Biochemist: The target is a DUF4625 domain-containing protein from Fluviicola: MNKMVRKIGFMSVIAVLLVMGSCKKKDPSILKVFVRSANNELVNNAKVILIADVDSEPATPAYVDTVQSNSSGFATFDMQEFFDLLGKKETTGYFDVLVKKDTSEGSGYIRCRAHITNVITINLN

The starting nanobody, numbered sequentially like the target, is: EVQLVESGGGLVQPGGSLRLSCAASGVTYSPNEMGWFRQAPGKGREFVATHLRVGDFTRTNYADSVKGRFTISRDNAGNSVYLQMNSLRAEDTAVYYCLFRRLRTPSSRESGDYWGQGTQVTVSS

Structural biologist: Every structure and every effect on binding here comes from computation, not experiment.

Biochemist: The first round puts phenylalanine in place of the binder's Arg101 and tyrosine in place of Arg109, both in CDR3. Gain, loss or neutral?

Structural biologist: A large predicted loss. Arg109 forms a salt bridge with the target's helical Glu81, while Arg101 only grazes the target's Val54 and Ala62. The variant has no reliable placement. Losing positive charge may matter, but the two mutations can't be separated here.

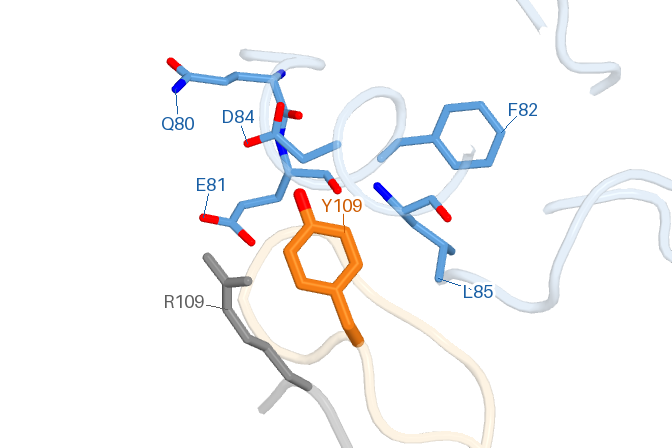
Tyrosine in place of Arg109, overlaid on the earlier pose near Glu81 and Leu85, with the old side chain gray, the new one orange and target residues blue. In every panel, a dashed line is a polar contact in that particular model; the discussion ignores those that don't recur across predictions.

Biochemist: With lysine in place of Arg104 and isoleucine in place of Thr105, does the binder gain or lose affinity?

Structural biologist: It is predicted to lose a great deal. Arg104 lies against the target's Tyr63 and Leu85, pairs with Glu81, and makes a backbone hydrogen bond with Val64. Its CDR3 neighbor Thr105 just brushes Tyr63 and Val64. With both replaced, no convincing complex emerges, and the starting design remains the baseline.

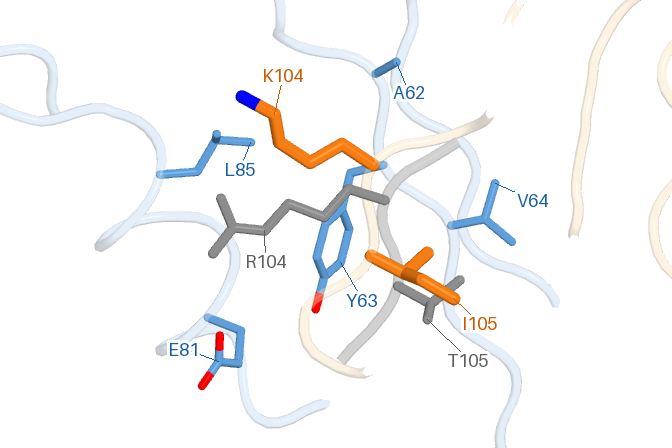
Lysine at 104 and isoleucine at 105, overlaid on the earlier pose near Tyr63, Val64 and Glu81.

Biochemist: How does histidine in place of both Pro106 and Arg109 rank against the baseline?

Structural biologist: Below it in predicted binding. Pro106, in CDR3, rests on the target's Tyr63 and Asp65. The variant's position is uncertain, but histidine is mostly uncharged at neutral pH and probably substitutes poorly for arginine beside Glu81. Either mutation could be responsible.

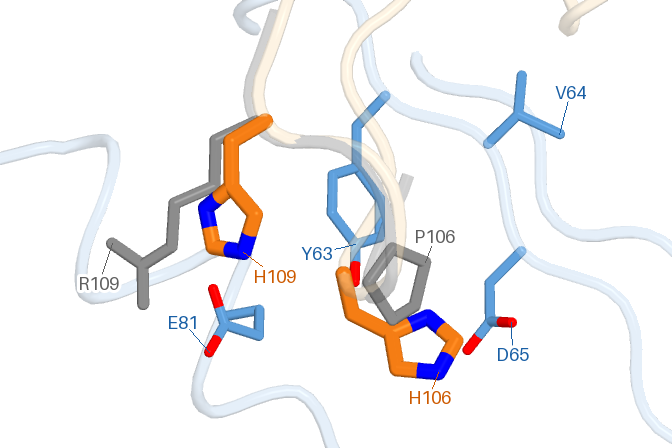
Histidines at 106 and 109, overlaid on the earlier pose near Tyr63, Asp65 and Glu81.

Biochemist: Does methionine in place of Arg101, by itself, affect binding?

Structural biologist: It seems to: predicted binding weakens sharply, with no dependable pose. Arg101's faint contact with the target's Val54 and Ala62 doesn't explain that. Its charge or its influence on loop shape may matter, which would also fit the result involving phenylalanine.

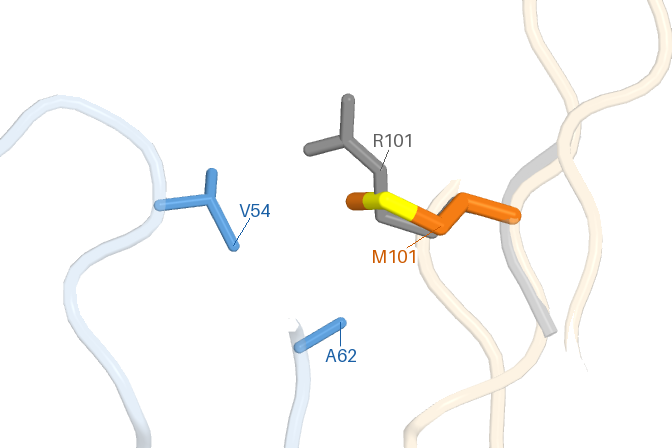
Methionine in place of Arg101, overlaid on the earlier pose near the target's Val54 and Ala62.

Biochemist: What is the impact of lysine in place of Arg104 alone?

Structural biologist: Predicted binding strength decreases, and the docking becomes uncertain. Lysine keeps the charge, so I infer that arginine's longer reach and flat guanidinium group help it meet the target's Glu81 while lying against Tyr63 and Leu85. The drop is smaller than with isoleucine at 105 included, suggesting that mutation carries its own cost.

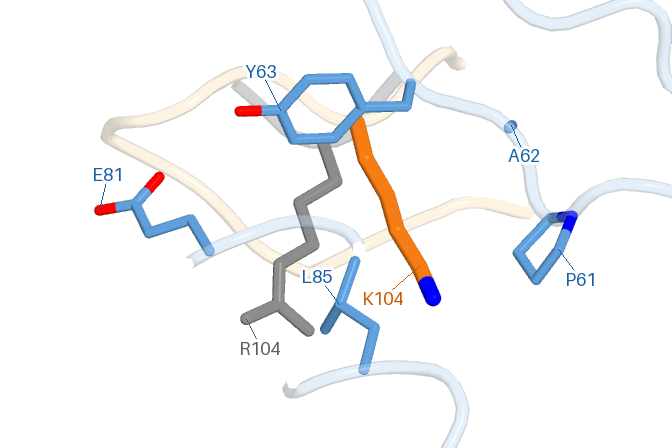
Lysine in place of Arg104, near the target's Tyr63, Glu81 and Leu85.

Biochemist: How would you label serine in place of Pro106 together with lysine in place of Arg109?

Structural biologist: A predicted gain, and this becomes the baseline. Where proline packs, serine hydrogen-bonds to the target's Asp65 and makes a backbone hydrogen bond to Tyr63. Lys109 keeps the salt bridge with Glu81 and also packs against it. The binder's Pro31 and Thr105 settle onto Val64 as well. A small polar residue plausibly suits that spot beside an aspartate, but neither mutation earns the credit alone.

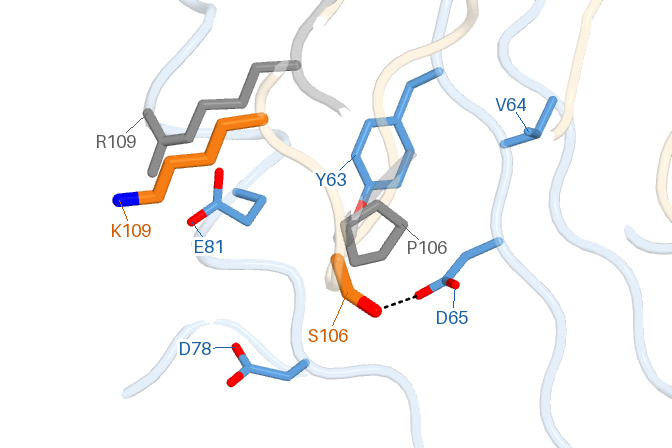
Serine at 106 and lysine at 109, near the target's Tyr63, Asp65 and Glu81.

Biochemist: Is affinity gained or lost with asparagine in place of Pro31, in CDR1, and valine in place of Ser106?

Structural biologist: Lost, heavily, in the prediction, and no trustworthy pose remains. Asparagine is a polar substitute for a ring resting on the target's Val64, and valine lacks serine's hydroxyl for bonding to Asp65. Either mismatch might contribute.

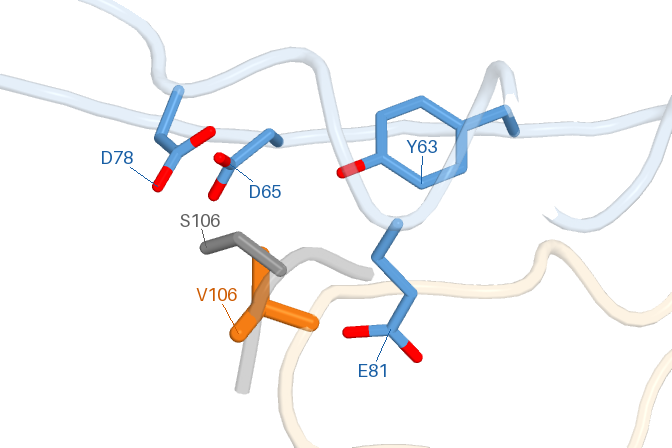
Valine in place of Ser106, near the target's Tyr63 and Asp65.

Biochemist: Where does tyrosine in place of Ser106 rank?

Structural biologist: Far below the baseline in modelled binding. Serine's hydrogen bonds with the target's Tyr63 and Asp65 give way to an unresolved interface. Tyrosine has a hydroxyl too, but on a large ring, so I suspect this position needs something compact.

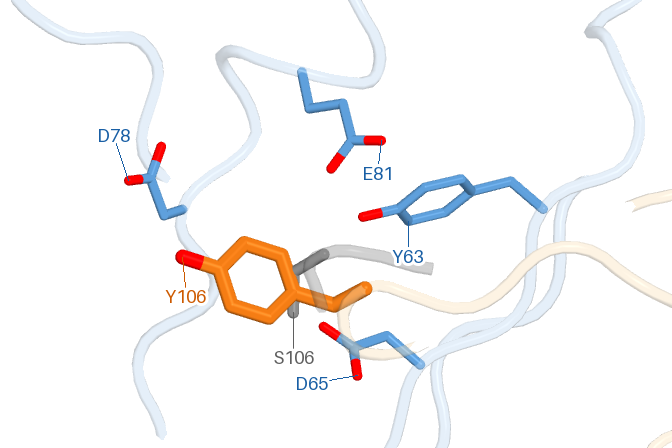
Tyrosine in place of Ser106, near the target's Tyr63, Asp65 and Glu81.

Biochemist: In CDR2, does leucine in place of the binder's Val54, with aspartate in place of Phe57, affect binding?

Structural biologist: It seems to: computed binding is much weaker, with no clear placement. The binder's Val54 touches the target's Val64, and Phe57 covers Ile49, Ile51 and Leu98 on the target's strands. Putting a charge on that hydrophobic patch is probably costly, though leucine's share is unknown.

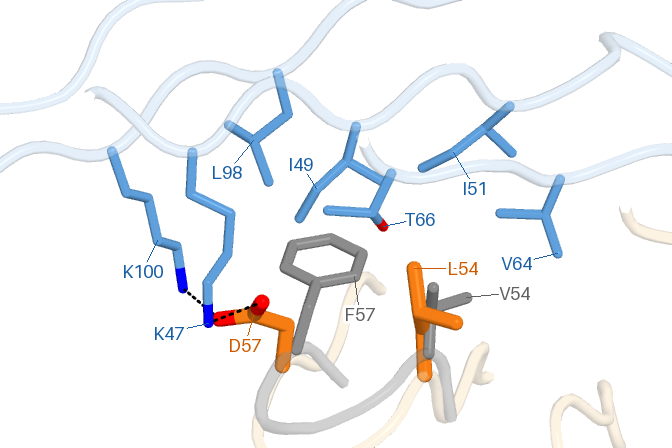
Aspartate at 57 and leucine at 54, near the target's Ile49, Ile51, Val64 and Leu98.

Biochemist: What impact does tyrosine in place of Leu103, in CDR3, have?

Structural biologist: Predicted binding strength increases greatly, making this the baseline. Leucine packs only against the target's Val64, whereas tyrosine spreads across its Val54, Ala62, Tyr63 and Val64. Arg101 now presses on the target's Val54 and Ala62, and Arg104 adds a backbone hydrogen bond with Ala62. The broad ring appears to seat the loop better, even though Ser106 loses its hydrogen bonds and Thr105 its packing on Val64.

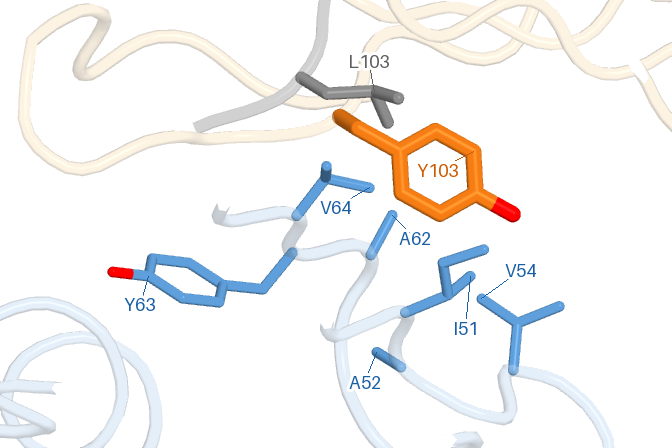
Tyrosine in place of Leu103, near the target's Val54, Ala62, Tyr63 and Val64.

Biochemist: Gain, loss or neutral for glycine in place of both Ser30, in CDR1, and Ser111, in CDR3?

Structural biologist: About neutral in the prediction, so the baseline stays. Ser30 has no lasting contact with the target, Ser111 only skims Ala62, and neither glycine makes a steady contact. Ser106 regains its hydrogen bonds while Arg104 loses its packing on Tyr63. Both replaced serines appear peripheral.

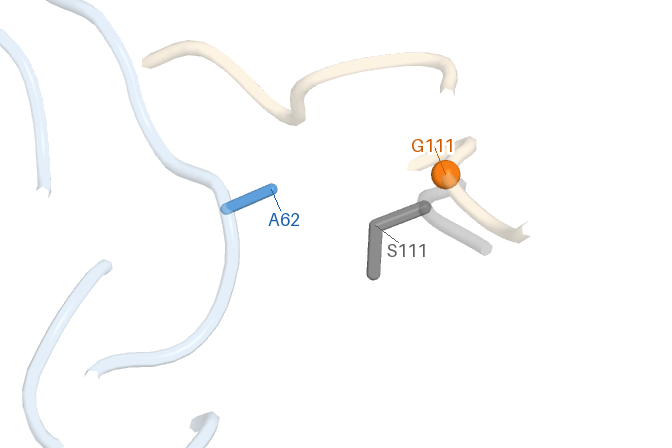
Glycine in place of Ser111, near the target's Ala62.

Biochemist: With tyrosine in place of Pro31 and leucine in place of Tyr103, is affinity gained or lost?

Structural biologist: The computed affinity falls steeply, and the binder has no settled position. This removes Tyr103's broad packing and Pro31's ring from the target's Val64. The earlier baseline with Leu103 does dock, and differs only at 31, so tyrosine there probably does harm of its own.

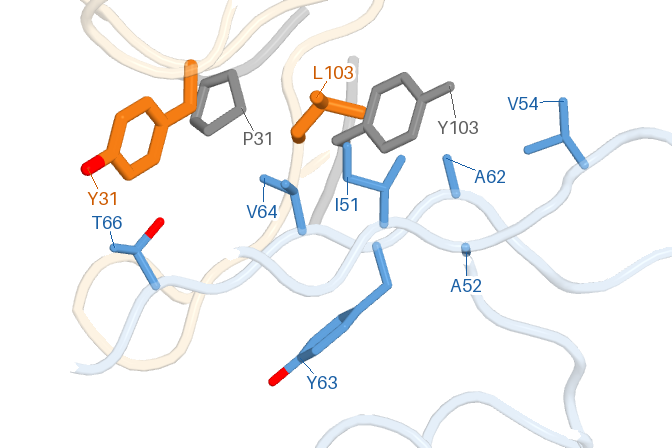
Leucine at 103 and tyrosine at 31, near the target's Val54, Ala62, Tyr63 and Val64.

Biochemist: How does methionine in place of Phe57, with glycine in place of Ser106, rank?

Structural biologist: Well below the baseline, by prediction. Methionine still reaches the target's Ile49 and Leu98 but misses Ile51. Serine lightly touches Tyr63, Asp65 and Glu81, and glycine retains only a glancing contact with Glu81. Arg101 also loses its packing on Ala62, and Arg104 on Tyr63. Poorer hydrophobic coverage, a floppier CDR3, or both could account for it.

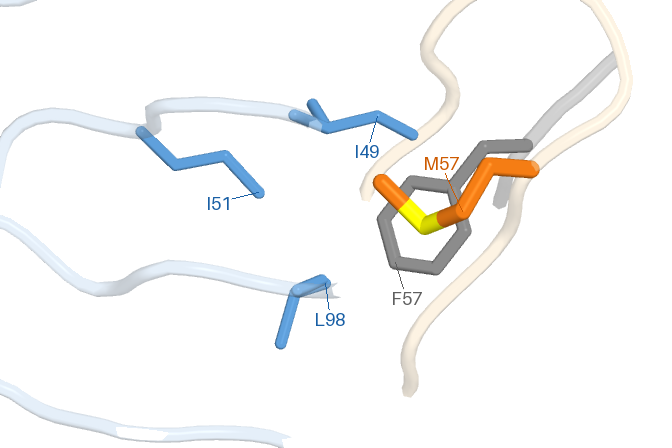
Methionine in place of Phe57, near the target's Ile49, Ile51 and Leu98.

Biochemist: Does asparagine in place of Tyr103 affect binding?

Structural biologist: It seems to: predicted binding weakens greatly, leaving no credible pose. A short polar side chain presumably cannot cover the largely nonpolar surface of the target's Val54, Ala62, Tyr63 and Val64. Leucine's narrower footprint there fits the same reading.

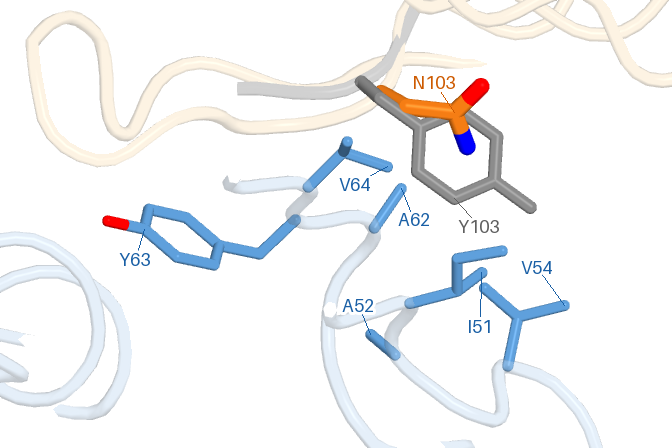
Asparagine in place of Tyr103, overlaid on the earlier pose near the target's Val54, Ala62 and Val64.

Biochemist: And the impact of glutamine in place of Arg102, together with asparagine in place of Tyr103?

Structural biologist: Expected binding strength drops sharply, again without a firm pose. Arg102, in CDR3, has only marginal contact with the target's Ala62. Asparagine alone already produces a large loss, so this says little about glutamine except that it offers no rescue.

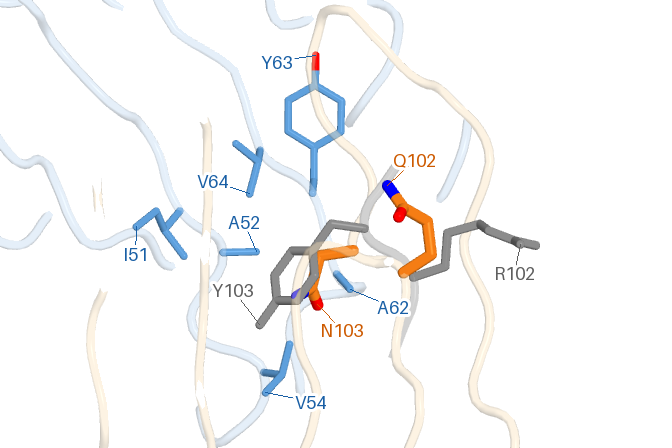
Asparagine at 103 and glutamine at 102, overlaid on the earlier pose near Ala62, Tyr63 and Val64.

Biochemist: How would you label tyrosine in place of the binder's Val54, plus proline in place of Ser106?

Structural biologist: A predicted gain, carried forward as the baseline. Valine reaches only the target's Val64. Tyrosine packs against Ile49, Val64, Asp65 and Thr66, hydrogen-bonding with both the side chain and backbone of Thr66. Proline turns serine's light touch into packing on Tyr63 and Asp65, and the binder's Arg59 now leans on Ile51. A ring with a hydroxyl seems suited to this mixed nonpolar and polar surface, but the gain belongs to the pair.

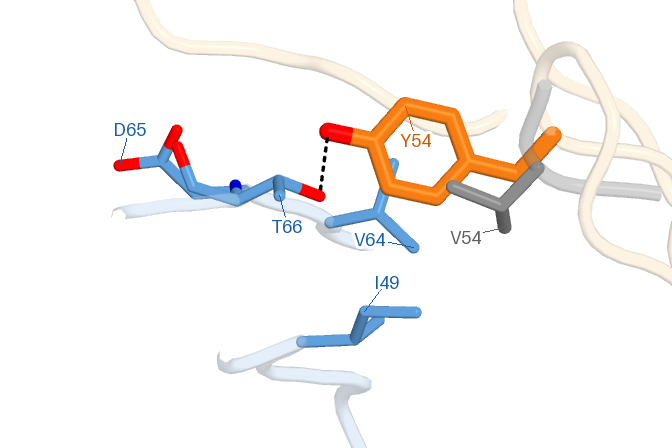
Tyrosine in place of the binder's Val54, near the target's Ile49, Val64, Asp65 and Thr66.

Biochemist: Does valine in place of Tyr54, with leucine in place of Tyr103, gain or lose affinity?

Structural biologist: It loses substantially in the prediction. Both positions shrink back to packing on the target's Val64 alone, and the hydrogen bonds with Thr66 vanish. Arg101 loses its packing on the target's Val54 and Ala62, and Arg104 its backbone bond with Ala62. Together, the tyrosines appear to support contacts beyond their own.

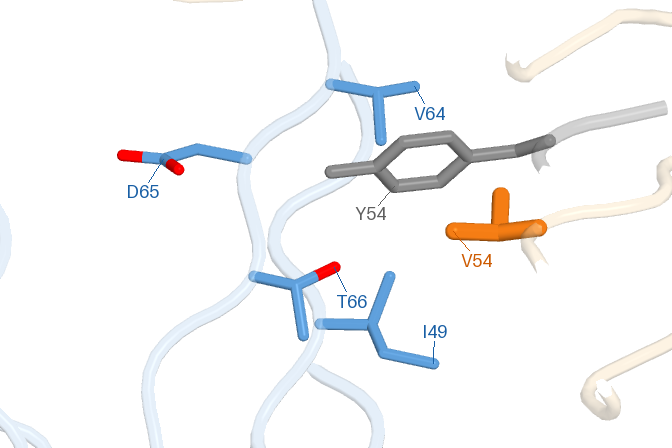
Valine in place of Tyr54, near the target's Ile49, Val64, Asp65 and Thr66.

Biochemist: Which design is best overall?

Structural biologist: The one carrying Tyr54, Tyr103 and Lys109, with the original Pro106 restored. Its interface is confidently modelled, and its predicted binding is far better than the starting design's: EVQLVESGGGLVQPGGSLRLSCAASGVTYSPNEMGWFRQAPGKGREFVATHLRYGDFTRTNYADSVKGRFTISRDNAGNSVYLQMNSLRAEDTAVYYCLFRRYRTPSSKESGDYWGQGTQVTVSS

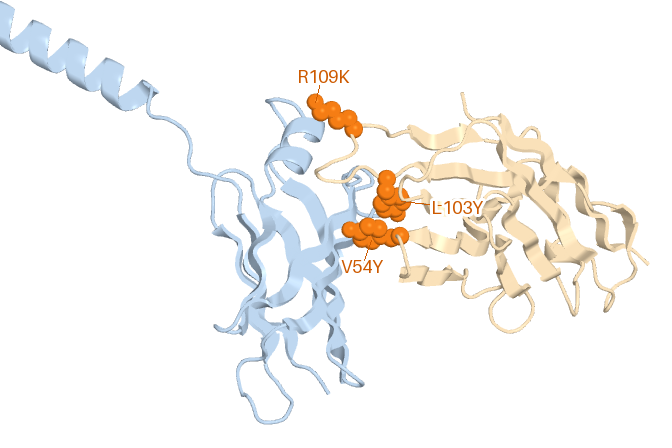
The final complex, with the target pale blue, the binder pale orange and side chains that differ from the start as orange spheres.

Biochemist: What does this target want from a binder?

Structural biologist: The predictions favor broad aromatic coverage around the target's stretch from Ala62 to Thr66. Binder Tyr103 has the clearest individual support, while Tyr54 adds packing and hydrogen bonds at Thr66, and Pro31 rests on Val64. Binder Phe57, with Leu52 nearby, covers the hydrophobic patch of Ile49, Ile51 and Leu98, and Arg59 pairs with the target's Asp96.

In CDR3, they favor arginine at 104, for backbone pairing with Ala62 and Val64 and a salt bridge to Glu81, and arginine at 101. Position 106 suits compact proline or serine. A positive charge at 109 is worth keeping, though it isn't among the final design's contacts.

Avoid a small polar residue at 103, a bulky ring at 106 or 31, methionine at 101, and even the conservative lysine at 104. Replacing Phe57 also looks risky, although that evidence comes only from paired mutations.